User: The target is a lipocalin-like domain-containing protein from Bacteroidota, and the binder is a 67-residue minibinder.
Target sequence: MEMKFKTTGLRTLLLLVASFITFASTAQDLSGNWKLNTSKSKLNAEFSMAPGEVIITHNGNNLTVEKHHDFQGQAFTSKDNFTLDGKECINEGFQGTKKKSTANWSDDKKVLTIKSSLDMGDGGLVTITETLTLESGILTMVSAASSNWGDFSETQVFEKK
Starting binder: EESSEALRTALALLKYFYASGKPEPSTLVQLMVFLTDVMSDVDDEDAEIVEEIRDAFRELLERRRRR

This is the structural model for those sequences.
């Protein structure tokens, strides 16, 4: 089947429209104060590191994730910064360690995947995958980690405060 | 101060798991990630308790290797 040249203007217009539609789908804003809903979450029974609140600042290509943990009445807070372009980001880890991360959107811009690695200083490596999905005002974070000592996975469901 | 209390709670948690002798492998990985998250912004004034926490976690890992 030969290419139809008399439709060239229409194809160019359709490609431009499709490009605008694709970029419009990247307009999701993850920003907010997100409170954990434990009853909708799938957390490990023996021990869960799920933060009780996550504060996200999402400004263009920059994402700040602030996790607030409450364990046995004690508050613990962490703050990580990412660029959402697959470039390596370095955040501080446990005294002398570095947490190296990449963050990428799925092709349809509906799932953000943050892949991190921790070098524990004895040659051991922990890899962490966090996927964030925002749908109908519900932020779902699937947090999984793998190491020589074991693996874990949790589904953490957050609702906007 | 609140950061010192949180660090002492983390140390107590590690000592609890050491005394129980049976943390699941998934619990060890979660502790690792949790400690990394909660100790990422620790002042030099807390260096002694941070070292205690590191030593307690190392002991927990070594106990598992022996078994």
């Amino acid at each position: 089947m030969e290419m139809k040249f008399k439709t060239t203007g229409l194809r160019t217009l359709l490609l431009l429209v499709a490009s605008f539609i694709t970029f419009a789908s990247t307009a999701q804003d993850l920003s907010g104060n997100w409170k954990l809903n434990t009853s909708k979450s799938k957390l490990n029974a023996e021990f869960s590191m799920a933060p009780g609140e996550v504060i996200i600042t999402h400004n263009g290509n920059n994402l700040t994730v602030e996790k607030h943990h409450d364990f046995q009445g004690q508050a613990f807070t962490s703050k990580d910064n990412f660029t959402l372009d697959g470039k390596e980001c370095i955040n501080e880890g446990f005294q002398g360690t570095k947490k190296k991360s990449t963050a990428n959107w799925s092709d349809d811009k509906k799932v953000l995947t943050i892949k991190s690695s921790l070098d524990m200083g004895d040659g051991g490596l922990v890899t962490i995958t966090e996927t964030l999905t925002l749908e109908s005002g519900i932020l779902t974070m699937v947090s999984a980690a793998s190491s020589n000592w074991g693996d874990f996975s949790e589904t953490q469901v957050f609702e906007k405060k | 101060e609140e950061s010192s209390e949180a660090l002492r709670t983390a140390l107590a948690l590690l000592k609890y798991f050491y005394a129980s002798g049976k943390p699941e492998p998934s619990t060890l990985v979660q502790l690792m990630v949790f400690l990394t998250d909660v100790m990422s912004d620790v002042d030099d004034e807390d260096a002694e308790i941070v070292e205690e926490i590191r030593d307690a976690f190392r002991e927990l890992l070594e106990r598992r290797r022996r078994r």
All the structures and binding outcomes discussed here are computational predictions, and none has been measured in a laboratory. Trial 1 combines S40K, in the loop after the binder's second helix, with L61M on its third helix. What did the old residues touch, and what happens?

Model: In the parent, the binder's S40 only grazes the target's S78, E92 and G93, while L61 rests against the target's W149. The pair is expected to leave affinity about unchanged, so the parent stays. K40 gains a salt bridge with the target's D80 but also sits near K99, another positive charge. Those two effects may offset each other. M61 keeps the W149 contact, as one nonpolar side chain replacing another can.

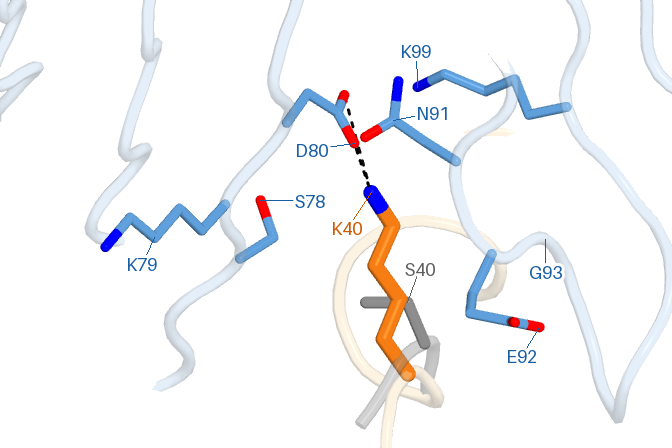
S40K on the binder, with the old side chain gray, the new one orange and the target's residues, including D80, E92 and K99, blue. In every panel, a dashed line is a polar contact in that particular model; some don't hold up in repeat predictions, and the text doesn't count them.

User: Trial 2 goes back to that parent and makes L13Y on helix 1 and T27Q on helix 2. What were those two doing?

Model: The binder's L13 packs against the target's F47 and F71. T27 hydrogen-bonds to the target's E46 and also touches F47. This double mutation is predicted to bind more weakly, and the parent is kept. The modelled complex is too uncertain to read new contacts from it. Both new side chains are larger than the old ones, so crowding is a possible cause, but the trial can't say which mutation matters.

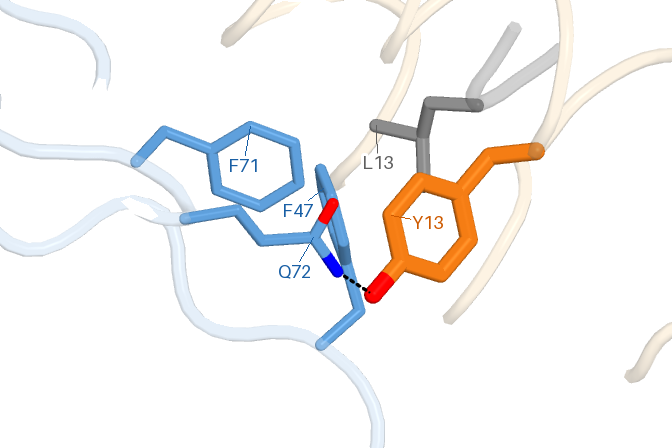
L13Y on the binder, shown with the target's F47, F71 and Q72.

User: In trial 3, the same parent takes A6M on helix 1 and V33A on helix 2. Does swapping bulk around like this matter?

Model: A6 lightly touches the target's Q74 and F76, and V33 packs on the target's I128. Together the mutations are expected to hurt, so neither is carried forward. Again the placement of the binder is not reliable enough to list contacts. V33A removes nonpolar surface that faced I128, which may contribute, though A6M could equally be responsible.

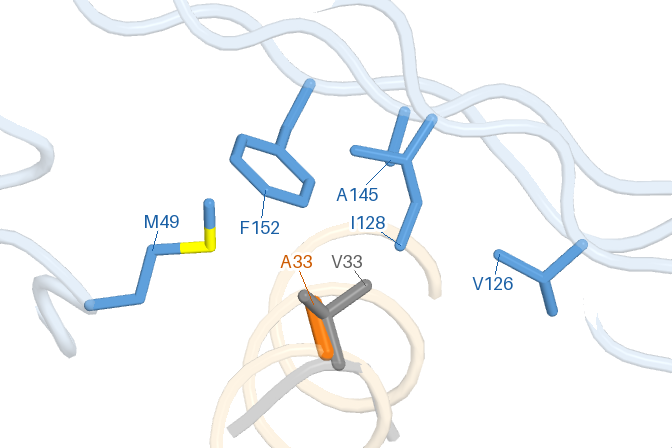
V33A on the binder, shown with nearby target residues including M49, I128 and F152.

User: Trial 4 tests E2Q near the binder's start and S26M at the beginning of helix 2, on the unchanged parent. What did they contact?

Model: E2 has only a faint contact with the target's Q74, and S26 packs on the target's F152. The prediction is weaker binding, and the parent stands. The model doesn't settle on a dependable arrangement, so the new contacts remain unknown. Methionine is much bulkier than serine, which makes crowding at 26 a reasonable suspicion, but E2Q changes at the same time.

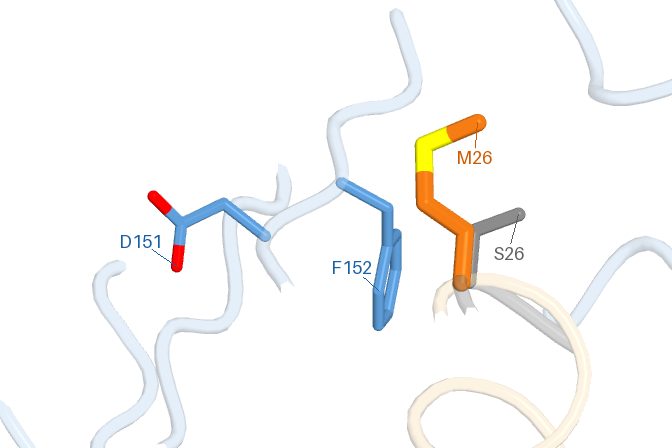
S26M on the binder, shown with the target's D151 and F152.

User: Trial 5 returns to position 13 with L13T, and to position 61 with L61I. What does the parent have there, and does it change?

Model: The parent has L13 against the target's F47 and F71, and L61 against W149. Predicted affinity is essentially the same, so the parent is not replaced. T13 still packs on F71 but no longer on F47, while I61 keeps W149. The smaller threonine probably reaches less of the aromatic surface, yet the combination shows no net cost.

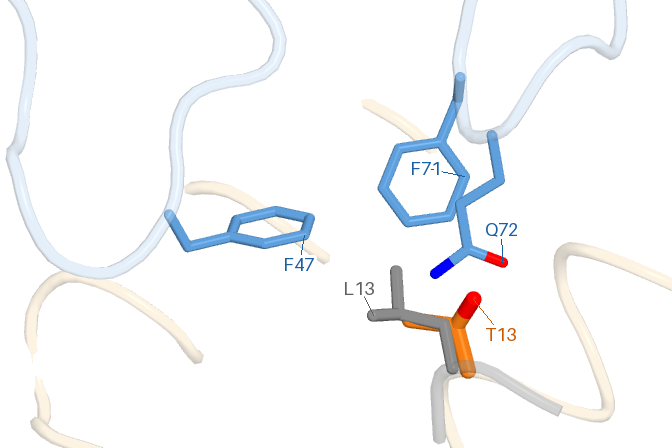
L13T on the binder, shown with the target's F47, F71 and Q72.

User: For trial 6, the parent receives S26W and M32I, both on helix 2. What is at stake there?

Model: S26 packs on the target's F152, and M32 lies against the target's M120, V126 and W149. This pair is expected to reduce affinity, and the parent remains. No trustworthy set of contacts comes out of the model. Tryptophan is far larger than serine, so it may be too big for position 26, but the effect of M32I can't be separated from it.

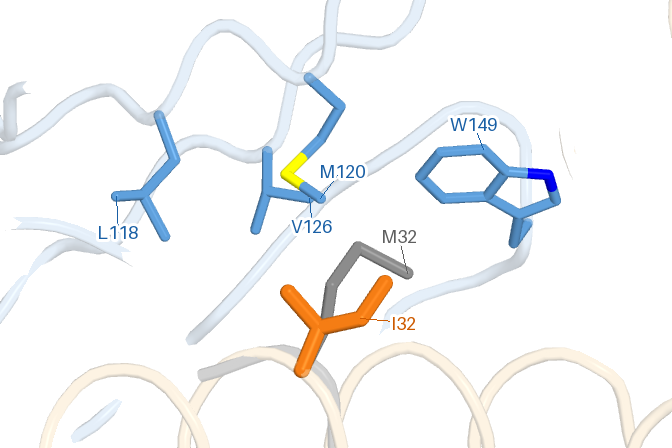
M32I on the binder, shown with the target's L118, M120, V126 and W149.

User: Trial 7 is a single mutation, Q30G, on helix 2. What does Q30 do in the parent?

Model: Its side chain hydrogen-bonds to the backbone of the target's F47, and it packs on F47 and F152. Even so, Q30G is predicted to bind more tightly, and it becomes the new parent. G30 just skims F47, M49 and F152. Elsewhere, the binder's S3 now packs on the target's F76, A6 on Q74 and A10 on F71, while E24 loses its contacts with E46. Removing the side chain may let helix 1 sit differently, but the contacts don't fully explain the gain.

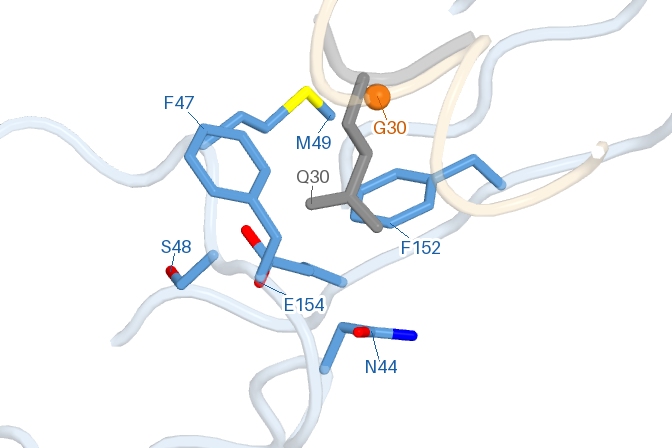
Q30G on the binder, shown with target residues including F47, M49 and F152.

User: Trial 8 builds on the G30 parent with L35V and T36N, neighbors on helix 2. What do they touch beforehand?

Model: L35 has no steady contact with the target, and T36 packs on the target's F94. The two mutations together are expected to hurt, so the parent keeps L35 and T36. N36 does form hydrogen bonds with the backbone of F94, from both its side chain and its own backbone, and it packs on T97 and L118. But the binder shifts, and its A10 loses F71. The new bonds evidently don't guarantee a gain, and the trial doesn't show which mutation is to blame.

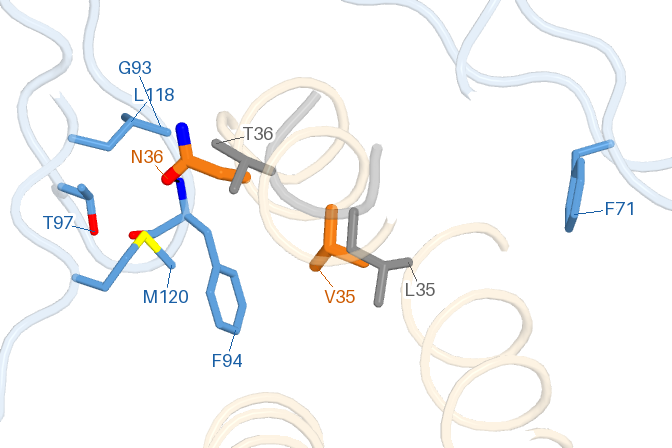
T36N and L35V on the binder, shown with target residues including G93, F94, T97 and L118.

User: Trial 9 tries S26M alone on the same parent. Does that settle the question about position 26?

Model: It isolates the mutation. S26 now brushes the target's W149, D151 and F152. S26M by itself is predicted to bind more weakly, and S26 stays. M26 makes only light contacts, with N44, D151 and F152, so its extra size earns no firm packing. The likely reading is that this spot suits a small side chain.

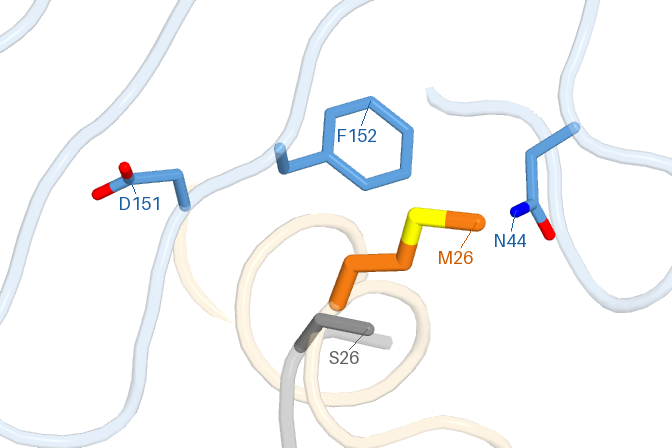
S26M alone on the binder, shown with the target's N44, D151 and F152.

User: Trial 10 makes A10L on helix 1 and S40A in the loop. What do the old residues hold on to?

Model: A10 packs on the target's F71, and S40 on the target's G93. The pair is expected to enhance affinity and is carried forward. L10 still packs on F71, with more nonpolar surface to offer, which may help. A40 only skims T77 and S78. The binder's L7 now meets F76 and its L13 regains F47, though D37 loses its salt bridge with K99. The two mutations' shares can't be separated.

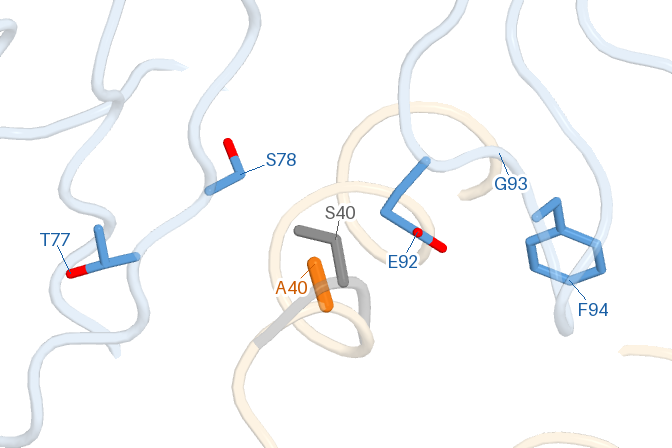
S40A on the binder, shown with target residues including T77, S78, G93 and F94.

User: Trial 11 gives this new parent S26W and T36L. What did the parent have at those positions?

Model: S26 lightly touches the target's N44, D151 and F152, and T36 packs on the target's G93 and F94. The double mutation is predicted to bind far more weakly, so the parent is unchanged. W26 packs on F152 and L36 on F94 and M120, yet the binder's L7 loses F76, L13 loses F47 and L28 loses W149. A bulky W26 may displace its surroundings, although T36L could share the blame.

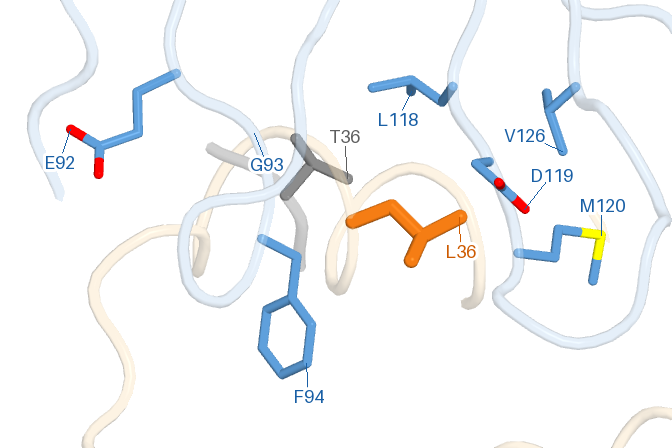
T36L on the binder, shown with target residues including G93, F94, L118 and M120.

User: In trial 12, T36N comes back, this time with V50A on helix 3. What is the starting point?

Model: T36 packs on the target's G93 and F94, while V50 has no lasting contact. This combination is expected to help, and it becomes the parent. N36 hydrogen-bonds to the backbone of F94 through both its side chain and its backbone, and packs on T97, L118 and M120. A50 barely meets F94. Asparagine's polar side chain plausibly suits the backbone there, but V50A may also contribute.

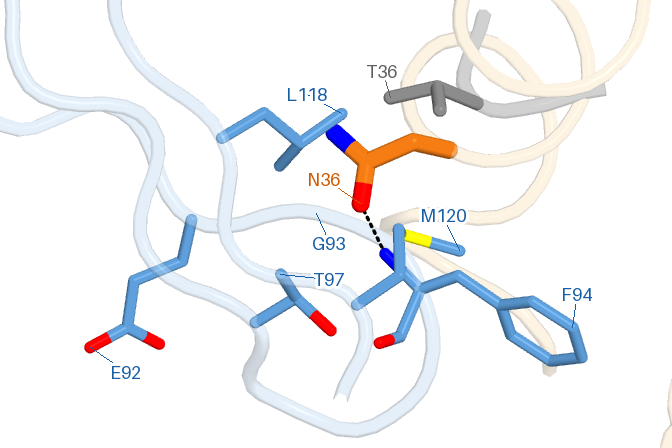
T36N on the binder, shown with target residues including G93, F94, T97 and M120.

User: Trial 13 changes F17L on helix 1 and A50P on helix 3. Are those residues important?

Model: By contacts alone they look minor: F17 lightly touches the target's E46 and F47, and A50 grazes F94. Yet the prediction is much weaker binding, and the parent holds. Neither L17 nor P50 keeps a steady contact, and the binder's E51 loses its hydrogen bond to the target's Q95. Proline tends to disrupt helices, so A50P is a plausible culprit, but F17L isn't cleared.

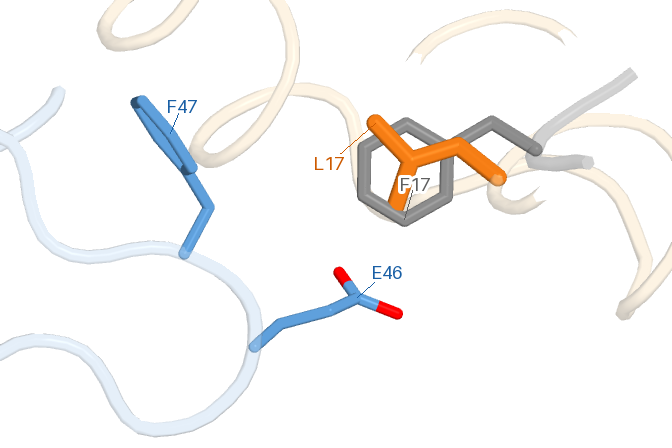
F17L on the binder, shown with the target's E46 and F47.

User: Trial 14 puts in E5K on helix 1 and A40D in the loop. What do they replace?

Model: E5 packs on the target's Q74, and A40 on its G93. Affinity is expected to drop sharply, so both mutations are left out. K5 hardly touches Q74. D40 still packs on G93 but sits near the target's D80, and two negative charges repel, a likely part of the loss. The binder's N36 also loses its backbone-to-backbone bond with F94. E5K's share is unknown.

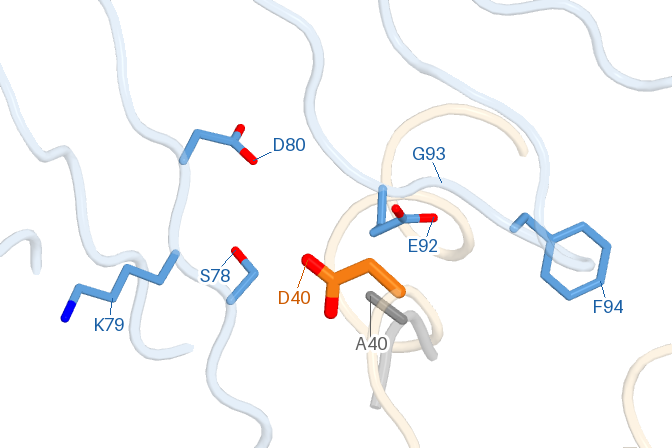
A40D on the binder, shown with target residues including D80, E92, G93 and F94.

User: Trial 15 changes two arginines near the binder's end: R58D on helix 3 and R67Q in the tail. What were they doing?

Model: R58 forms a salt bridge with the target's D122, while R67 has no steady contact. Nevertheless, the pair is predicted to bind more tightly and becomes the parent. D58 and Q67 touch nothing firmly. The binder's R65 now packs on D122, and P25 on W149. Those gains may compensate for the lost salt bridge, but the contacts don't really explain the improvement.

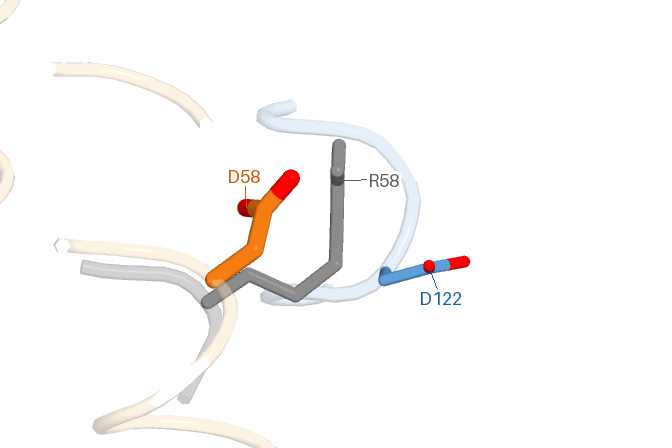
R58D on the binder, shown with the target's D122.

User: Trial 16 tests E24T, in the loop before helix 2, and M32L within that helix. What changes?

Model: E24 makes a hydrogen bond from its backbone to the target's E46, and M32 packs on the target's M120, G123 and W149. The outcome is a predicted tie, so the parent stays. T24 keeps the backbone bond and adds one from its side chain to E46. L32 packs on M120, V126 and W149, as a similarly nonpolar residue might. Against that, the binder's P25 loses W149 and I53 loses F94.

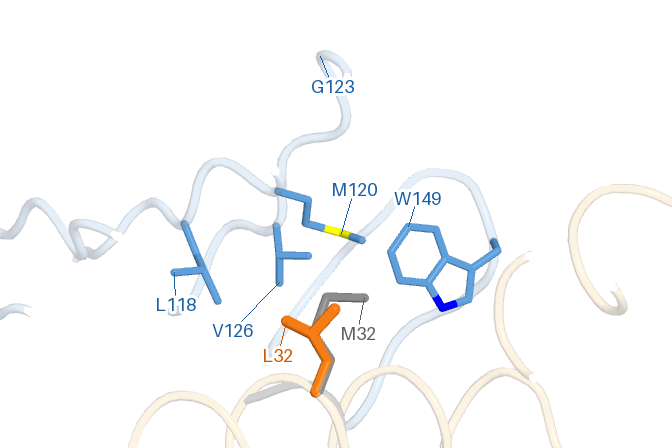
M32L on the binder, shown with target residues including M120, G123, V126 and W149.

User: Which design is best overall, then?

Model: It is the parent from trial 15, carrying Q30G, A10L, S40A, T36N, V50A, R58D and R67Q. It is predicted to bind far more tightly than the starting design.
Best design: EESSEALRTLLALLKYFYASGKPEPSTLVGLMVFLNDVMADVDDEDAEIAEEIRDAFDELLERRRRQ

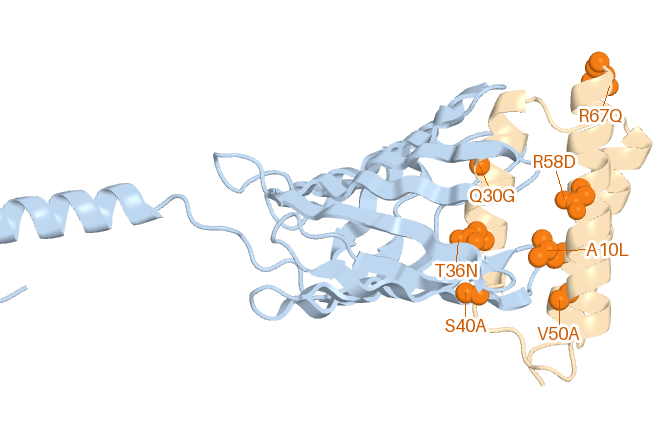
The whole final complex, with the target pale blue, the binder pale orange and the side chains that differ from the start as orange spheres.

User: What does this target want from a binder?

Model: The predictions favor a mostly nonpolar helix 2 as the core. There, the binder's V29, M32, V33 and F34 cover target residues including M49, M120, I128, W149 and F152. Position 32 appears to accept leucine as well as methionine. On helix 1, nonpolar L10 and L13 face the target's F71, F76 and F47. Threonine at 13 costs nothing overall in its pair, while tyrosine appears in a losing one. L61 meets W149, and methionine or isoleucine seems to serve there too.

Polar groups matter at the edges. T27 bonds to the target's N44 and E46, and N36 to the backbone of F94, though N36 appears in both a losing pair and a winning one. Position 26 gives the clearest warning: keep it small, since methionine is predicted to hurt even alone and tryptophan appears only in losing pairs. Glycine at 30 is favored on its own, for reasons the contacts leave open.

At 40, small alanine is in a winning pair. Avoid a negative charge there, close to the target's D80; lysine gives no net gain in its pair. Proline at 50 also looks risky within a helix. Finally, a visible contact isn't proof of value: the predictions favor designs that gave up Q30's hydrogen bond and R58's salt bridge.